# Antibody variants against a Bacteriovoracales flagellar operon protein

The starting design is an antibody Fv that rests both chains on its target, a flagellar operon protein from Bacteriovoracales.

Target sequence: MERVTHQLTISKHAKKRLLERQIHFSENDYSRLNEAAHKLKLKGVKESLVITDDAAFILDIDRYCLITAVNKDELSDNIFTKIDATMIL

Starting design: VH: QVQLVQSGAEVKKPGSSVKVSCKASGGIFSSFPIHWVRQAPGQGLEWMGEILPSFDITDYNQRFKGRVTITADESTSTAYMELSSLRSEDTAVYYCARLYVAGTEGPIDIWGQGTLVTVSS VL: DIVMTQTPLSLSVTPGQPASISCRSSQSLENDYGDNMLHWYLQKPGQSPQLLIYEADDRFSGVPDRFSGSGSGTDFTLKISRVEAEDVGVYYCMQNLYNPLTFGQGTKLEIK

Predicted starting complex, target first:
């Protein structure tokens, strides 16, 4: 049996961070991240930083999961390890 | 709000094919999977497959062994499910759906109204 | 395929009384981040299914707080604290961790 791979999941941690940091995550944002995850999967990426106008998102590409999010203004305060790729949207 | 509107009921003979349409309006079509789920009279729900329109990528329930074909037309925001070599046990209501998608504004879960396909001689 | 087994298959409940429905999966539905990919749907008579509970214990928008979900791994429960007439229909659990997506057999809830 294969895992579902066409629908990006959002971890409970990521949901908490989106709310705490007041990051809007609309249908459009989901759509853009879902496409990004699929493109990154095709390139063999395992974990990616995806940057939008307002926020940065950490995606687990192997498991098709949004792990966490931070405001773009706070990027310089964060250390990201094990990132295979960065995609700017 | 996203809405999924399906084509009307059909009566088919065994051995023929049926193609059910599912038009999405009021939301993003191409980057969300569209699923097809059927329900035989008095029975439970059975997942048939899905399509991610932007990449034209499909997954199928192998129970149907290639009898199901799911397609999408981005220009009309419409998905299609075609079931071939129809049998009487294919009599069911066929739903298209966007099954559970998480988001900060709440999850999205939207179903079409269903399309009755009756297969009888 | 992941087999989803619901018990009971039928319930007849006096209005105002509680109801409880069990769903057991043939494999763990917990993903690598600890989230349980098990969801509950209600299909009211003559209607399409509607989501009630997602990820085992989170209520969908607009769902009354008398509905609650619990469980993890392979064993899950939907509870209705006080059944009302509008709760009549068939309840399904569904998993979306593995392809093919699978539903339980359904539990028909009726008012006594």

The heavy-chain loops cover target His6, Gln7 and the helix spanning Glu27 to Lys39. The light-chain loops hold the target's N-terminus and set acidic side chains against its Arg3, Lys12, Lys15 and Arg63. Numbering is sequential along each chain. All structures and outcomes here are computed predictions, and real binding may differ.

1. Is heavy-chain p.Phe32Ser expected to enhance or reduce affinity? It is expected to do neither. The ring's packing on target Glu27 and Tyr30 gives way to a hydrogen bond with target Ser31, which may compensate.

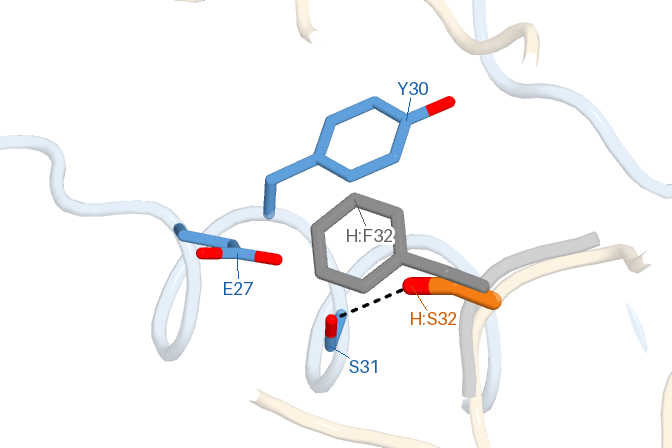
Heavy-chain p.Phe32Ser, with the old side chain gray, the new one orange, and target Glu27, Tyr30 and Ser31 blue. Throughout, dashed lines are the polar contacts of just the one model drawn; the text follows the consensus of the predictions, so the two can differ.

2. Does light-chain p.Leu97Phe make a weaker binder? Not weaker, just equivalent in the prediction. Both residues lie against target Arg3 and form a backbone hydrogen bond with target Val4, so the ring adds nothing evident.

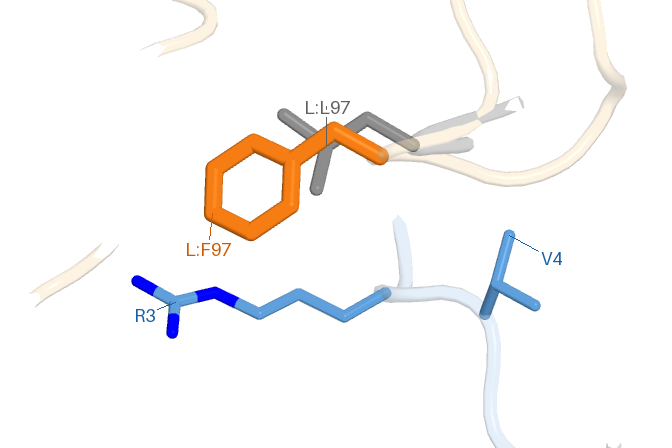
Light-chain p.Leu97Phe beside target Arg3 and Val4.

3. Is heavy-chain p.Thr104Ser + light-chain p.Asn99Leu a stronger binder than the best design so far? No, it is modelled as equivalent. Serine loses target Leu18 but keeps the hydrogen bond to the target's Phe25 backbone and adds one to Glu27. Leucine preserves the backbone bond to target Glu2.

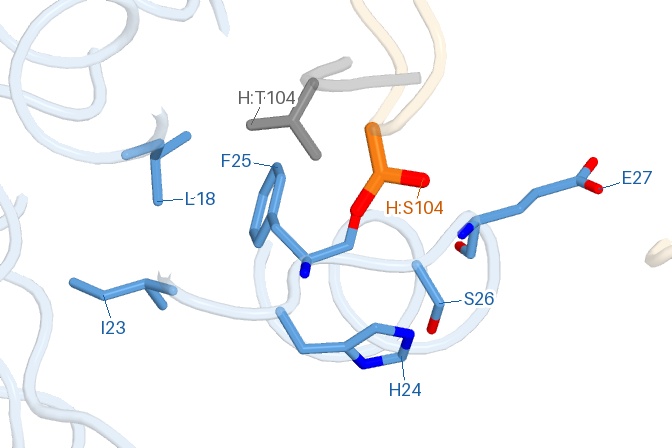
Heavy-chain p.Thr104Ser near target Leu18, Phe25 and Glu27.

4. Is heavy-chain p.Phe55Leu + p.Ala102Trp expected to enhance or reduce affinity? It is expected to enhance it, and both mutations carry forward. Leucine stays on target Glu35 and His38 but loses Lys39. Alanine meets only target Ile10, whereas tryptophan also reaches Lys15. The large ring plausibly buries more surface, though neither mutation is tested alone.

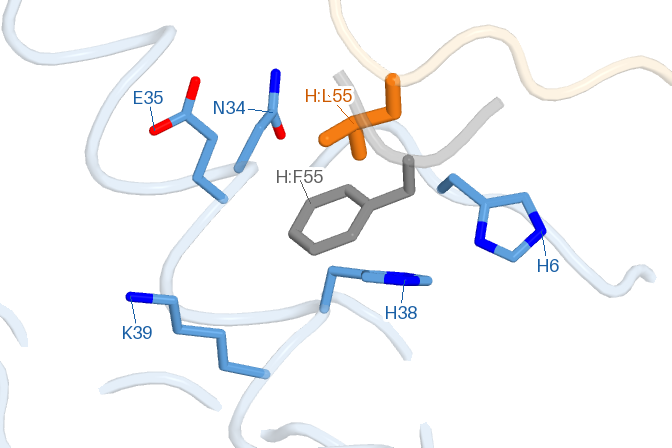
Heavy-chain p.Phe55Leu near target Glu35, His38 and Lys39.

5. Might heavy-chain p.Gly103Thr weaken binding? Predicted binding is in fact far stronger, and the mutation is kept. Glycine only grazes target Ile10, while threonine rests on target Ser26. That contact hardly explains so large a gain; replacing flexible glycine with a branched residue may also steady the loop.

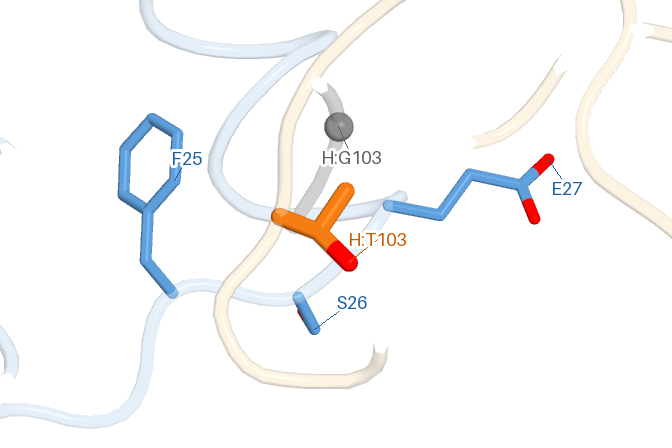
Heavy-chain p.Gly103Thr beside target Phe25, Ser26 and Glu27.

6. Does heavy-chain p.Ser31Gly bind more strongly than the best design so far? No, the two are predicted to be equivalent. Serine packs against target Ser31 and hydrogen-bonds to Glu35. Glycine seems to make up for the missing hydroxyl through backbone bonds to target Ser31, Asn34 and Glu35.

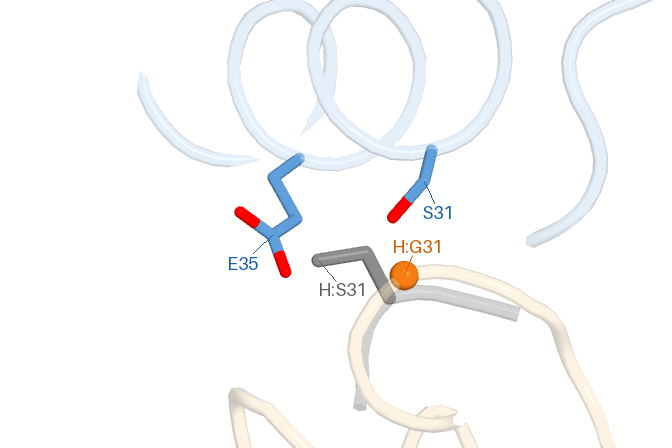
Heavy-chain p.Ser31Gly beside target Ser31 and Glu35.

7. Should light-chain p.Asn31Asp + p.Tyr98Arg raise or lower affinity? Neither, by the prediction. Position 31 loses only a faint touch on target Thr9. Arginine gives up tyrosine's contact with target Met1 but stays against Arg3, despite their like charges.

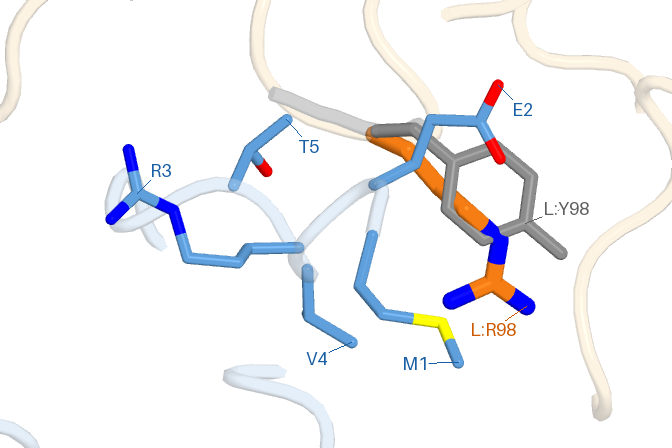
Light-chain p.Tyr98Arg along target Met1 to Thr5.

8. Would heavy-chain p.Phe32Val make a weaker binder? No, computed binding is about the same. Valine leaves target Glu27 and Tyr30 for target Ser31, again suggesting that this position can do without a ring.

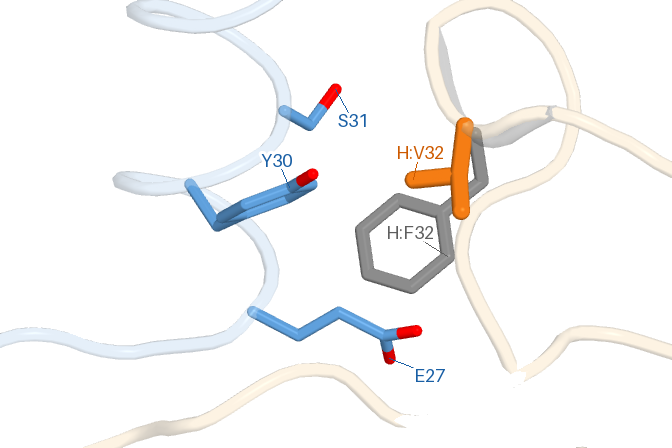
Heavy-chain p.Phe32Val near target Glu27, Tyr30 and Ser31.

9. Is heavy-chain p.Phe32Thr + p.Asp59Gly + light-chain p.Asn96Val + p.Leu97Ile stronger than the best design so far? No, it is predicted to be equivalent. Threonine loses the ring's packing on target Glu27 and Tyr30, and glycine lets go of target His6. Valine, like asparagine, merely brushes target Val4. Isoleucine loses target Arg3 but retains the backbone bond to Val4. The lost contacts appear dispensable.

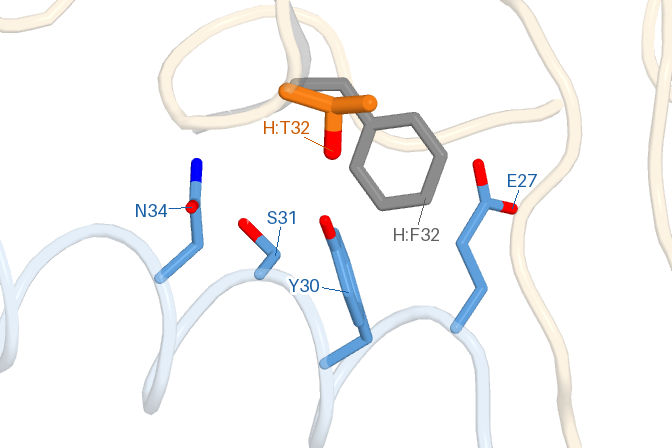
Heavy-chain p.Phe32Thr near target Glu27, Tyr30, Ser31 and Asn34.

10. Is heavy-chain p.Thr104Phe expected to enhance or reduce affinity? It is expected to reduce it greatly. Phenylalanine still lies against target Leu19 and Phe25, but both of threonine's hydrogen bonds to the target's Phe25 backbone disappear. Since serine is tolerated in round 3, a small hydroxyl-bearing residue probably suits this spot better than hydrophobic bulk.

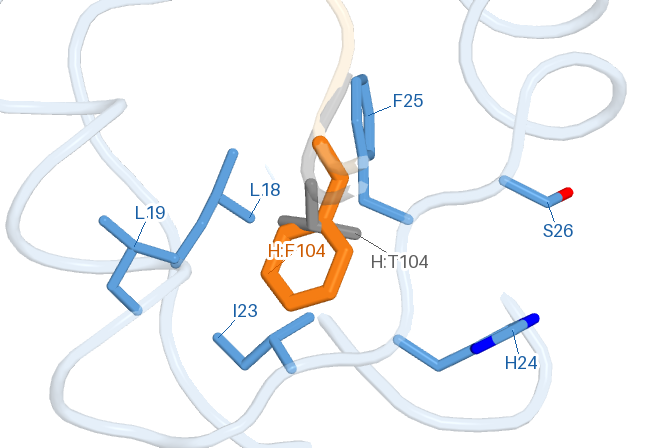
Heavy-chain p.Thr104Phe near target Leu19, His24 and Phe25.

11. Does heavy-chain p.Glu105Ser + light-chain p.Asn96Val weaken binding? No, modelled binding holds level. The shorter serine loses glutamate's hydrogen bond and packing with target His24, while light-chain position 96 still only skims target Val4. A salt bridge gained between light-chain Asp57 and target Lys12 may offset the loss.

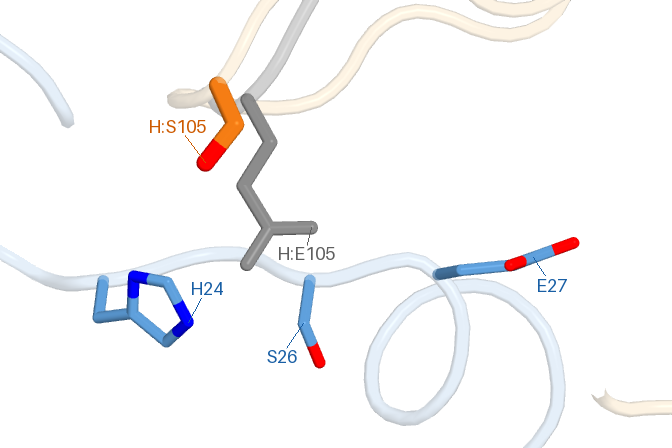
Heavy-chain p.Glu105Ser near target His24, Ser26 and Glu27.

12. Is light-chain p.Tyr98Glu a stronger binder than the best design so far? No, it is computed to be equivalent. Contact with target Met1 goes and packing on Arg3 remains. Glutamate complements that arginine's charge, but no salt bridge appears.

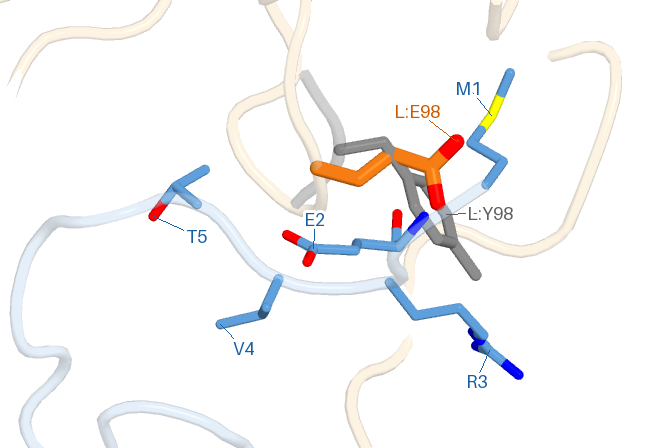
Light-chain p.Tyr98Glu along target Met1 to Thr5.

13. Should heavy-chain p.Ser31Leu + p.Leu55Ala + light-chain p.Asn99Met + p.Leu101Val raise or lower affinity? It is expected to lower it sharply. The antibody shifts on the target. Heavy-chain Leu31 loses serine's bond to target Glu35, and alanine abandons target Glu35, His38 and Lys39. Methionine moves the backbone bond from target Glu2 to Met1, and valine grazes target Arg3 instead of Val4. Lost helix packing may contribute, but no single cause is isolated.

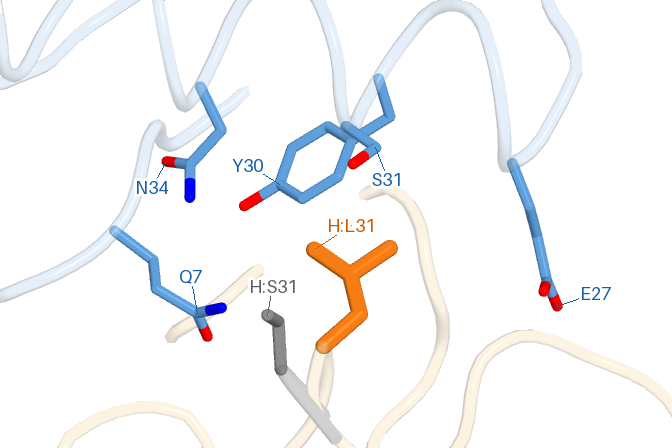
Heavy-chain p.Ser31Leu near target Gln7, Tyr30 and Ser31, with the old binder laid onto the new pose.

14. Might heavy-chain p.Leu55Tyr + p.Asp56Gly + p.Ile57Asp + p.Thr104Ser make a weaker binder? Not weaker, just equivalent as modelled. Tyrosine trades target Lys39 for Leu42, and position 56 makes no lasting contact either way. Asp57 keeps isoleucine's packing on target His38, adds a hydrogen bond to it and reaches His6. Serine retains the bonds to target Phe25 but loses Leu19. Gains and losses may cancel.

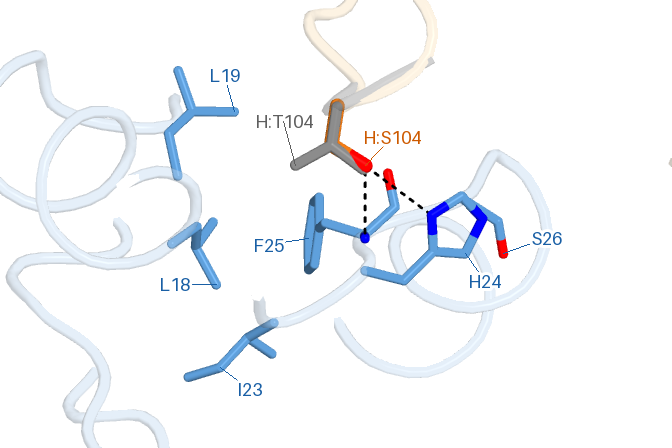
Heavy-chain p.Thr104Ser near target Leu19, His24 and Phe25.

15. Is heavy-chain p.Ser31Gly + p.Leu55Phe + p.Ile57Asp + light-chain p.Asn99Leu stronger than the best design so far? Yes, it is predicted to be stronger, and all four mutations carry forward. Glycine exchanges serine's bond to target Glu35 for backbone bonds to target Ser31 and Asn34. Phenylalanine extends the helix packing to target Leu42, aspartate adds a hydrogen bond to target His38, and leucine spreads from target Val4 onto Glu2 and Arg3. Three of these mutations appear in earlier neutral variants, so the benefit may depend on the combination.

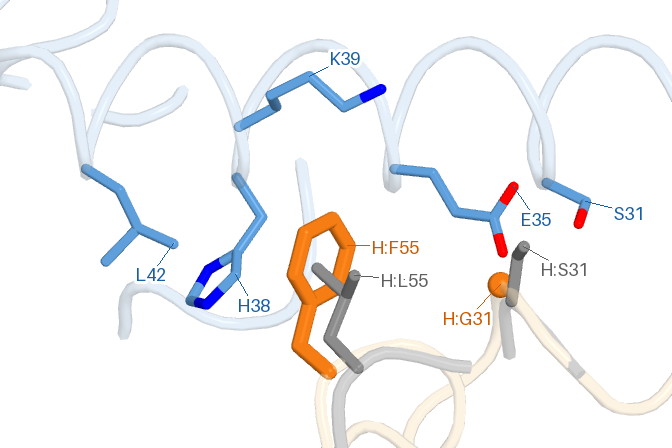
Heavy-chain p.Leu55Phe + p.Ser31Gly beside target Ser31, Glu35, His38, Lys39 and Leu42.

16. Is heavy-chain p.Gly31Tyr + p.Asp59Tyr expected to enhance or reduce affinity? It is expected to reduce it. Tyr31 loses the backbone bond to target Ser31 and engages target Glu35, which heavy-chain Ser54 releases. Tyr59 swaps aspartate's bond to target His6 for one to the Val4 backbone, plus nearby packing. The rings may displace more useful polar contacts.

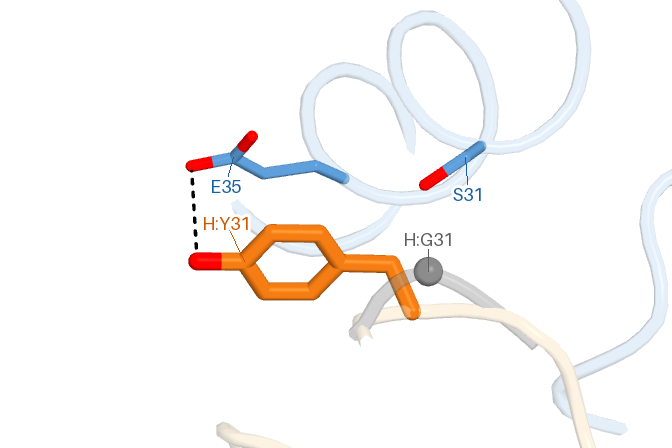
Heavy-chain p.Gly31Tyr beside target Ser31 and Glu35.

17. Does heavy-chain p.Pro33Leu + light-chain p.Tyr33Ser make a weaker binder? Yes, far weaker in the prediction. Proline sits on target His6 and Gln7, while tyrosine hydrogen-bonds to target Asp60 and covers Arg63, Cys65 and Ile67. Neither replacement holds a contact, and the binding position shifts. Either loss could be responsible.

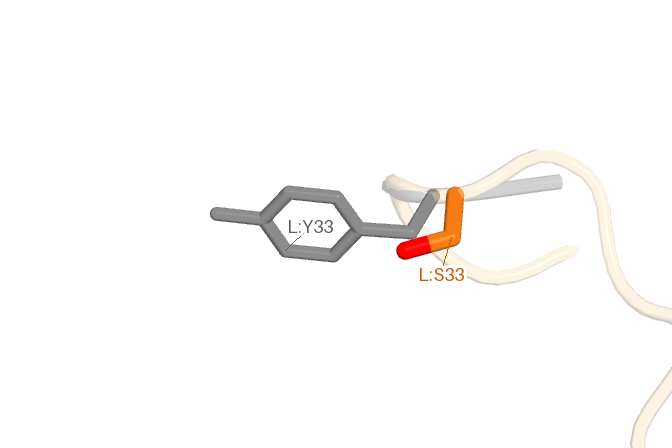
Light-chain p.Tyr33Ser, with the old binder laid onto the new pose and no target residue close enough to draw.

18. Is heavy-chain p.Arg98Asn stronger than the best design so far? No, predicted binding is equivalent. Neutral asparagine loses the salt bridge to target Glu27, perhaps balanced by a new bond from the heavy-chain Ile28 backbone to that residue.

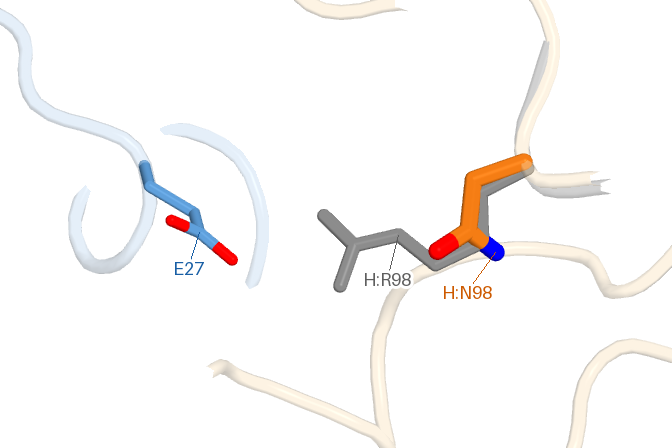
Heavy-chain p.Arg98Asn near target Glu27.

The best design overall comes from round 15 and is predicted to bind far better than the start. It carries heavy-chain p.Ser31Gly + p.Ile57Asp + p.Ala102Trp + p.Gly103Thr + light-chain p.Asn99Leu, with heavy-chain position 55 back at phenylalanine.

Final design: VH: QVQLVQSGAEVKKPGSSVKVSCKASGGIFSGFPIHWVRQAPGQGLEWMGEILPSFDDTDYNQRFKGRVTITADESTSTAYMELSSLRSEDTAVYYCARLYVWTTEGPIDIWGQGTLVTVSS VL: DIVMTQTPLSLSVTPGQPASISCRSSQSLENDYGDNMLHWYLQKPGQSPQLLIYEADDRFSGVPDRFSGSGSGTDFTLKISRVEAEDVGVYYCMQNLYLPLTFGQGTKLEIK

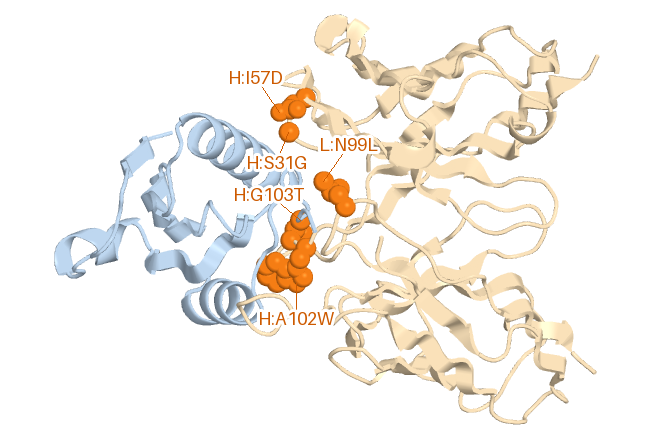
The final complex, with the target pale blue, the binder pale orange and side chains that differ from the start as orange spheres.

Against this target, the predictions favor a third heavy-chain loop with a large aromatic at 102, covering target Ile10, Lys15, Leu18, Leu19 and Phe25, followed by threonine at 103 and a small hydroxyl residue at 104 that bonds to the target backbone. Along the target helix, they favor heavy-chain glycine or serine at 31, a sizeable hydrophobic residue at 55 and, in combination, aspartate at 57. The target's N-terminus is held through backbone bonds from light-chain 97 and 99, and side chains vary fairly freely at light-chain 97 and 98, as at heavy-chain 32. The predictions disfavor a ring at heavy-chain 104, combinations that put bulk at heavy-chain 31, and losing heavy-chain Pro33 and light-chain Tyr33 together.